# Nanobody recognition of a winged helix-turn-helix regulator

The target was a winged helix-turn-helix transcriptional regulator from Euryhalocaulis.

Target sequence: MAIARAVDRRLFLLLERAHTRVFRDANNHLKSSIGLTVSQGGALFFLNRHDGCRIGDLAVGIGLGAPAATGLVDRMAKSGLVRRGAEKDDARASRVYLTEKGRGLSGAVADELKIFNDAIAHGFTDAEMETVYRFLTGLARGDYEGKL

Starting nanobody, numbered sequentially rather than by an antibody scheme: QVQLQESGGGLVAAGGSLRLSCAASGNTSNLNEMGWYRQAPGKERELVASILPVGSAKYADSVKGRFTISRDNAKNTVYLAMASLKPEDTAVYYCAAVEAGAFAGFLDDPDDVDYWGQGTQVTVSS

A model of the two together, with the target as the first chain:
């Protein structure tokens, strides 16, 4: 595969620009295809594997603060995507369950993420992508910290 | 890097109890779901139980009502209390963990697991 001639080799700047573009495009893709925001899609994707989890665990799992997660769950409940369990004393301790509608859309989120992932990996071989996965995973875990 | 260290395995009679521990060390601040897999001889690894940081837990149908998973975040340690043990519970039990993140991998897919322990043997005699 040919590399573009003017590649910016400063990794942290490249990662910032790639992140900004890819996440914006993912949000637009989800919105146009299934009418969800990225946060709603992330919540459905998470709940597909953790149906009935506490709201606090949803918040941690999708990277939201507790007030934001509570608001998100409330909006999703109004849209019929989720329902809360009956926990009267602490809204953040209450459980979140997918409805039939939410479960249907959680599968659609997974399908759209696959389409998006295939598109952004376009032009790379499976072997090249294995190197990319290893590199990005190592960054996310902070593997470089011992080298500073 | 995170290291997972299991302990508490051993030989126990059917109907007995054991408590497994898994201590996480290293750069543990981004750990999310943690749990236990098991692998019996000649079988694939299967997820037994998992727990999220605030306490949401899941169990395999085969262990529901007999096993309890719990988590002490201050010690970065996950426990599996196993009661009413059966010979079919005999396996190597592996601690497993995934890191947090939007659309991050899930513990119920072994290919998504970020960290594995070395395993601890549980043997249930009939």
């Amino acid at each position: 595969m040919a590399i573009a001639r003017a590649v910016d080799r400063r990794l942290f700047l490249l990662l910032e620009r790639a992140h900004t573009r890819v996440f914006r495009d993912a949000n637009n893709h989800l919105k146009s295809s299934i009418g969800l925001t990225v946060s709603q899609g992330g919540a459905l994707f998470f709940l597909n594997r953790h149906d009935g989890c506490r709201i606090g665990d949803l918040a941690v799992g999708i990277g939201l603060g507790a007030p934001a997660a509570t608001g998100l769950v409330d909006r999703m409940a109004k849209s019929g995507l989720v329902r809360r369990g009956a926990e009267k004393d602490d809204a953040r301790a209450s459980r979140v369950y997918l409805t039939e509608k939410g479960r249907g859309l959680s599968g659609a989120v997974a399908d759209e993420l696959k389409i998006f992932n295939d598109a952004i990996a376009h032009g790379f071989t499976d072997a090249e992508m294995e190197t990319v996965y290893r590199f990005l995973t190592g960054l996310a875990r902070g593997d470089y910290e011992g080298k500073l | 890097q995170v290291q997972l260290q299991e302990s508490g395995g051993g030989l126990v009679a059917a109907g007995g109890s054991l408590r497994l521990s898994c201590a996480a060390s290293g750069n543990t601040s981004n750990l999310n779901e943690m749990g236990w897999y098991r692998q019996a001889p000649g079988k694939e690894r299967e997820l037994v139980a998992s727990i999220l940081p605030v306490g949401s837990a899941k169990y395999a149908d085969s262990v529901k009502g007999r096993f309890t998973i719990s988590r002490d975040n201050a010690k970065n340690t996950v426990y599996l209390a196993m009661a009413s043990l059966k010979p079919e519970d005999t396996a190597v039990y592996y601690c497993a963990a995934v890191e947090a993140g939007a659309f991050a991998g899930f513990l119920d897919d072994p290919d998504d697991v970020d960290y594995w322990g070395q395993g601890t043997q549980v043997t249930v005699s009939s």

All structures and binding effects described here came from computation, not from measurement.

## Trial 1: E99I

E99I, in the binder's CDR3, was predicted to boost binding. Glu99 had only grazed target Ala140 and Arg141, whereas Ile99 rested against Ala140, whose methyl group probably suited a nonpolar partner. Binder Asp114 also came to lie against target Arg141, and binder Tyr115 gained a hydrogen bond to that arginine's backbone. The variant became the parent sequence.

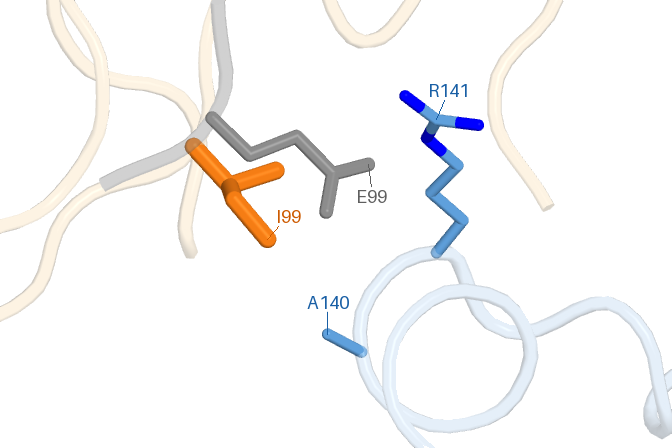
E99I, with the old side chain in gray, the new one in orange, and target Ala140 and Arg141 in blue. Each close-up shows one of several predicted models, with close polar atoms joined by dashes; the text goes by what most predictions agree on, which may be fewer bonds.

## Trial 2: V113L

Lengthening a CDR3 side chain with V113L was expected to reduce affinity. Binder Val113 had brushed target Arg141, and the leucine found no lasting partner. So small a contact change did not explain the result, and valine was retained.

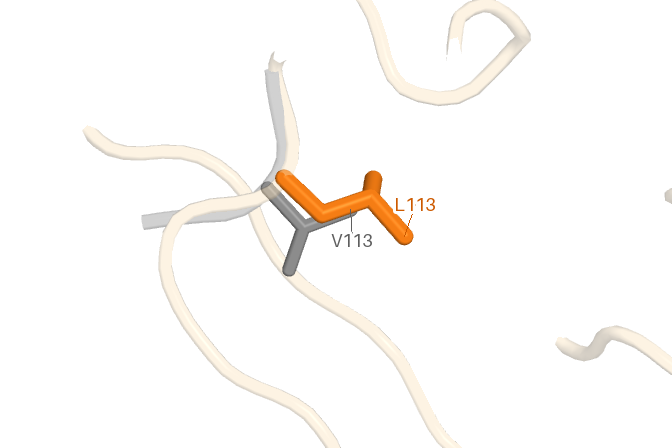
V113L, with no target residue near enough to be drawn.

## Trial 3: V98T

The CDR3 mutation V98T was computed to be favorable and entered the parent sequence. Neither residue made steady contact with the target, but binder Ala104 now lay against target Phe46. Threonine resembles valine with a hydroxyl in place of a methyl, and it may have acted indirectly by adjusting the loop.

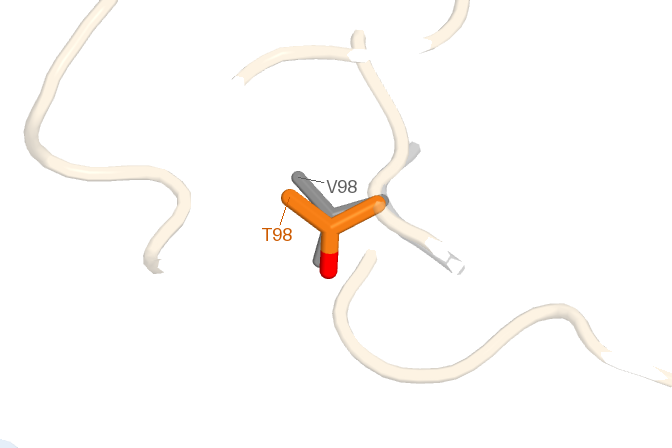
V98T, with no target residue within drawing range.

## Trial 4: F103R

With F103R in CDR3, the nanobody was less likely to bind, by the model. Phe103 had nestled against target Val38, Gly41, Gly42, Phe45 and Leu113, while arginine merely skimmed target Phe23. Glycines leave room on a helix face for a flat ring, and a flexible, charged side chain seemed ill suited to this nonpolar patch. The mutation was dropped.

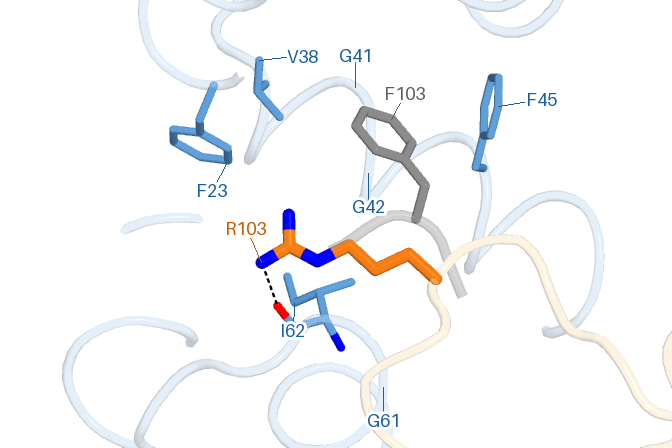
F103R, shown with target residues including Phe23, Val38, Gly41, Gly42 and Phe45.

## Trial 5: F103L

F103L was predicted to diminish binding and was not kept. Of the ring's contacts, leucine preserved only a light touch on target Gly42, and the backbone hydrogen bond between binder Gly101 and target Gly61 disappeared. Hydrophobicity alone apparently could not replace the size and flatness of phenylalanine.

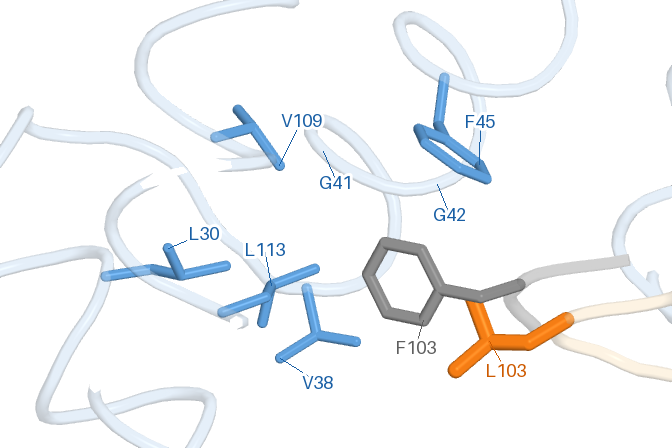
F103L beside target Leu30, Val38, Gly41, Gly42, Phe45, Val109 and Leu113.

## Trial 6: S29F

In CDR1, S29F was expected to enhance affinity. Neither the small serine nor the bulky phenylalanine engaged the target steadily, so the contacts offered no explanation. The parent sequence now carried S29F/V98T/E99I.

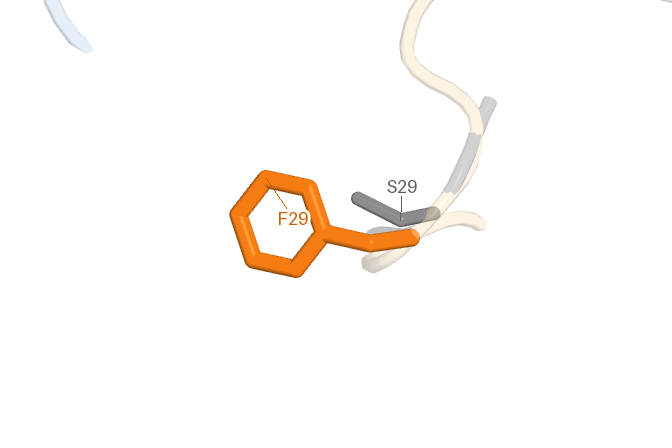
S29F, with no target residue close enough to show.

## Trial 7: F103D

F103D was computed to be strongly unfavorable. The parent's CDR3 ring had covered target Val38, Gly41, Gly42, Phe45, Val109 and Leu113, but the variant could not be placed reliably on the target. Burying a short, charged side chain there would probably be costly. Phe103 stayed, and the three substitutions together suggested a need for a large nonpolar ring.

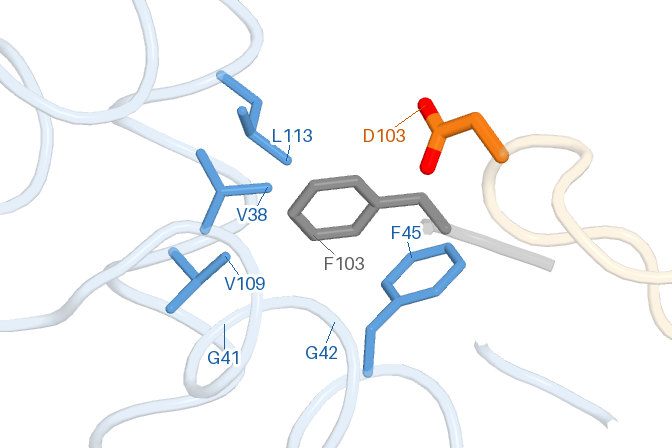
F103D laid onto the parent's pose, with target Val38, Gly41, Gly42, Phe45, Val109 and Leu113.

## Trial 8: D108Y

Further along CDR3, D108Y was expected to reduce affinity. Asp108 had formed a salt bridge with target Arg49, whereas tyrosine simply leaned on that residue. Binder Ala100 also lost contact with target Gly61, so the cost could not be assigned to the missing charge alone. The parent sequence was unchanged.

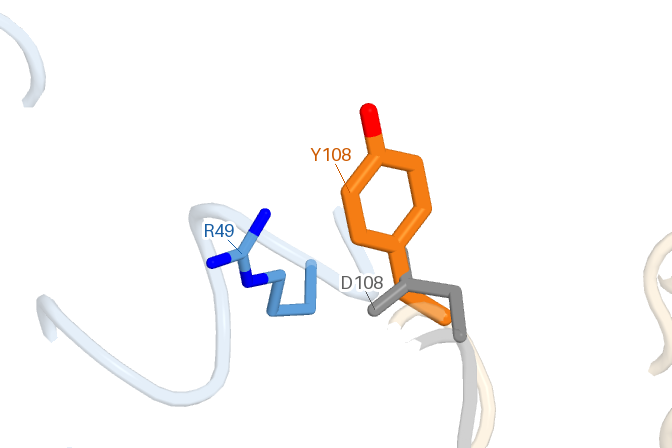
D108Y next to target Arg49.

## Trial 9: G101W

By the model, G101W in CDR3 left the nanobody less likely to bind. Gly101 had shared a backbone hydrogen bond with target Gly61, which tryptophan scarcely reached. Binder Pro53 also parted from target Val60, and binder Phe106 from target Phe45. The bulky indole probably prevented the close approach of the two backbones, and glycine was kept.

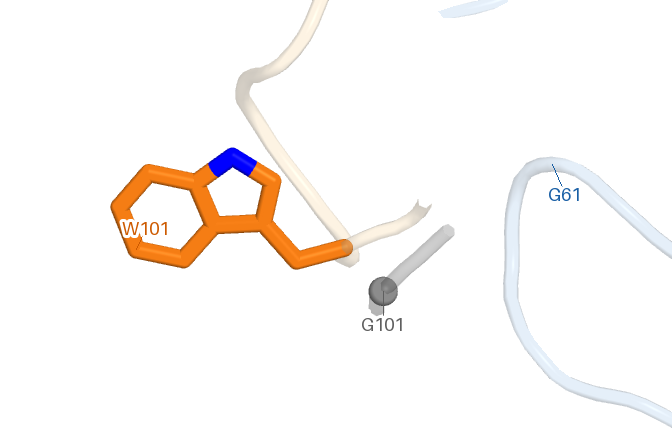
G101W alongside target Gly61.

## Trial 10: L31I

The CDR1 mutation L31I was predicted to leave binding about the same. Leu31 had only brushed target Val60, and isoleucine made no persistent contact. Exchanging isomers at the rim of the interface seemed to matter little, and the mutation was not adopted.

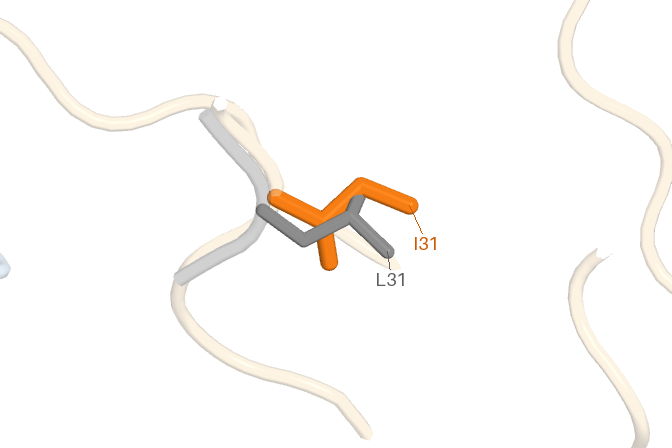
L31I, with no target residue near enough to appear.

## Trial 11: E33M

E33M, also in CDR1, was computed to be unfavorable. Glu33 had hydrogen-bonded to target His50, while methionine only rested against it, and binder Ala100 lost its contact with target Gly61. A carboxylate probably complemented the histidine better than a thioether did. Glutamate remained in the parent sequence.

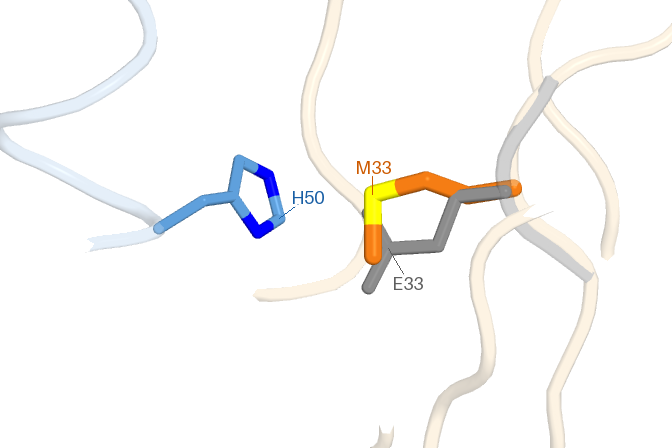
E33M beside target His50.

## Trial 12: F106M

Little change in affinity was expected from F106M in CDR3. Phe106 had lain against target Phe45, Phe46, Arg49 and His50, and methionine kept all but Phe45. A flexible hydrophobic chain could apparently stand in for the ring here, although the parent sequence kept phenylalanine.

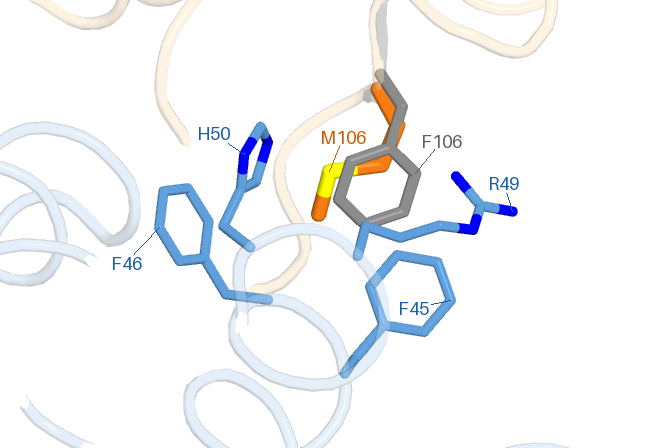
F106M with target Phe45, Phe46, Arg49 and His50.

## Trial 13: D108W

D108W was computed to be roughly neutral and was not carried forward. The salt bridge to target Arg49 vanished, and tryptophan found no steady partner. Binder Glu33 also lost its bond to target His50, and binder Phe106 drew away from target Phe45 and Phe46. The contacts did not explain why tryptophan was tolerated when tyrosine was not, but the result suggested that the salt bridge was dispensable.

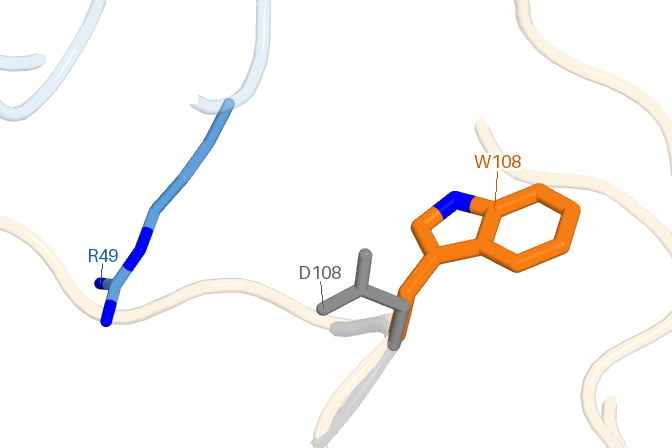
D108W shown with target Arg49.

## Trial 14: Y115Q

At the end of CDR3, Y115Q was predicted to diminish binding. Tyr115 had pressed against target Arg141 and hydrogen-bonded to its backbone, and glutamine did neither, probably for lack of the ring's reach and surface. Binder Ala102 gained contacts with target Gly42, Phe46 and Gly61, but binder Ala100 and Gly101 lost theirs with Gly61. Tyrosine was retained.

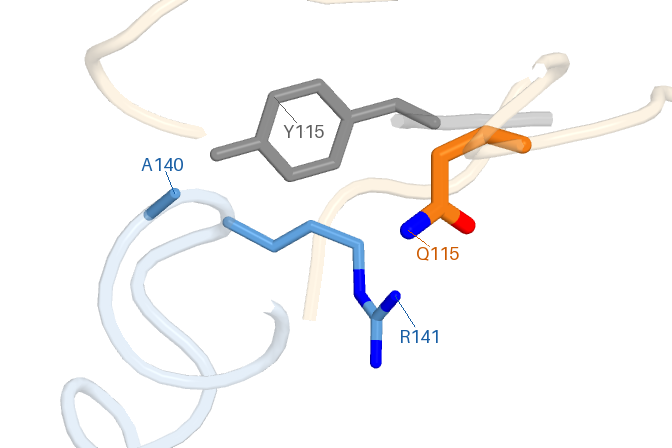
Y115Q near target Ala140 and Arg141.

## Trial 15: L52Y

L52Y in CDR2 was expected to reduce affinity sharply and was discarded. Tyrosine kept the leucine's contacts with target Phe46, His50 and Asp57 and even added a hydrogen bond to His50. However, binder Glu33 lost its own bond to that histidine, binder Ser56 left target Cys53, and binder Ala100 left target Gly61. The larger ring may have crowded a site that leucine already filled.

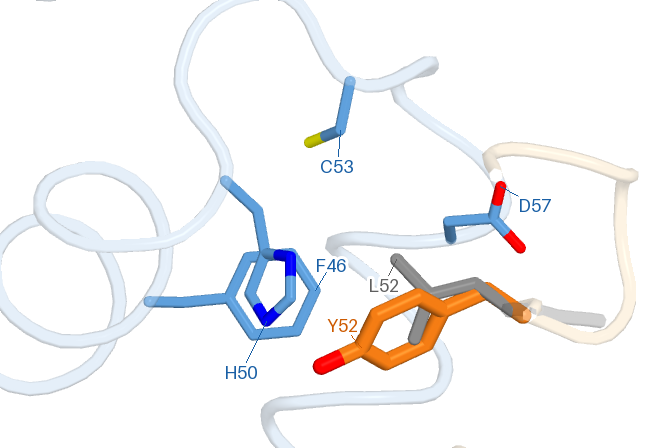
L52Y among target Phe46, His50, Cys53 and Asp57.

## Trial 16: E33T

The E33T variant was far less likely to bind, by the model. Glu33 had hydrogen-bonded to target His50, but with threonine no dependable arrangement of the complex emerged. Taken with E33M, this suggested that both reach and polarity counted, since methionine offered only the length and threonine only a short polar group. Glu33 stayed.

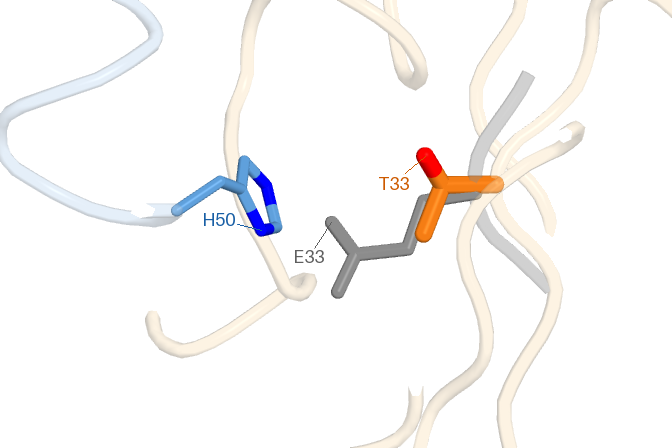
E33T laid onto the parent's pose, with target His50.

## Trial 17: N30E

N30E in CDR1 was computed to be unfavorable and was set aside. Asn30 had lightly touched target Ala140, and glutamate held no steady contact. Hydrogen bonds from binder Gln1 to target Glu145 and from binder Glu33 to target His50 were also lost. The effect may have been indirect, as the local contacts explained little.

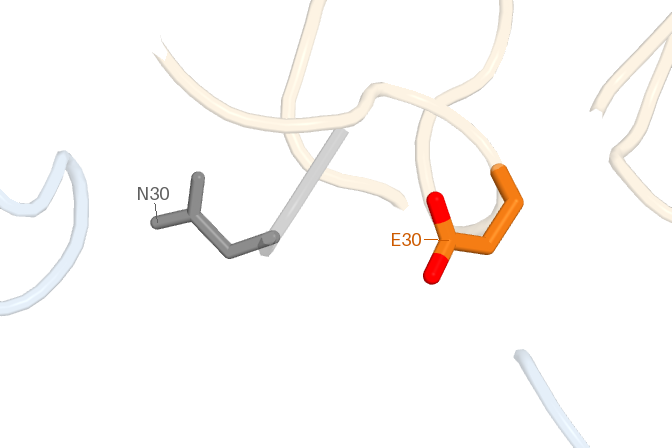
N30E, with the old binder laid onto the new pose and no target residue close enough to draw.

## Trial 18: G55D

The CDR2 mutation G55D was predicted to boost binding and joined the parent sequence. Gly55 had only grazed target Asp57. Asp55 lay against target Arg54, formed salt bridges with it and target Arg95, and hydrogen-bonded through its backbone to Asp57. Pairing with two arginines apparently outweighed both the nearby like charge of Asp57 and the loss of several contacts made by binder Ser56.

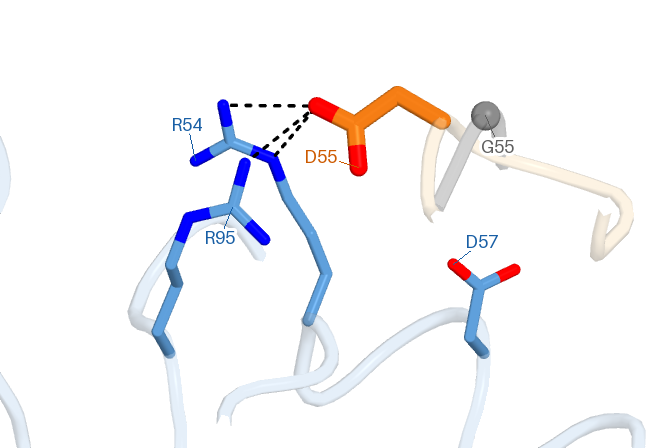
G55D with target Arg54, Asp57 and Arg95.

## The resulting design and the target's preferences

The best design was S29F/G55D/V98T/E99I. It was predicted to bind far better than the starting nanobody, and its interface was modelled with confidence.

Final sequence: QVQLQESGGGLVAAGGSLRLSCAASGNTFNLNEMGWYRQAPGKERELVASILPVDSAKYADSVKGRFTISRDNAKNTVYLAMASLKPEDTAVYYCAATIAGAFAGFLDDPDDVDYWGQGTQVTVSS

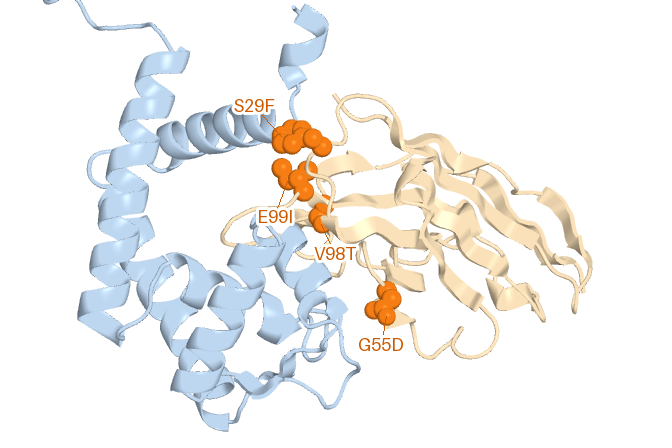
The whole final complex, with the target in pale blue, the binder in pale orange and the side chains that differ from the start as orange spheres.

The predictions favored a nonpolar core of well-matched shapes. Binder position 103 called for phenylalanine over the helical patch around target Gly41, Gly42 and Phe45. Leucine suited position 52 against target Phe46, His50 and Asp57, while position 106 accepted phenylalanine or methionine. Binder Gly101 allowed a backbone bond to target Gly61, and binder Ile99 gave target Ala140 a nonpolar partner.

Around that core, the model preferred aspartate at binder position 55 for target Arg54 and Arg95, and tyrosine at 115 for target Arg141. It also preferred glutamate at 33, although the bond to target His50 was not among the final contacts. Binder Phe29 and Thr98 were favored without steady target contacts of their own.

The predictions argued against charge or a smaller aliphatic chain at binder position 103, bulky rings at 52 or 101, methionine or threonine at 33, and glutamine at 115. V113L, N30E and D108Y were also disfavored, for less evident reasons. Fit appeared to count for more than any single bond, since a new hydrogen bond did not rescue L52Y and a lost salt bridge did not penalize D108W.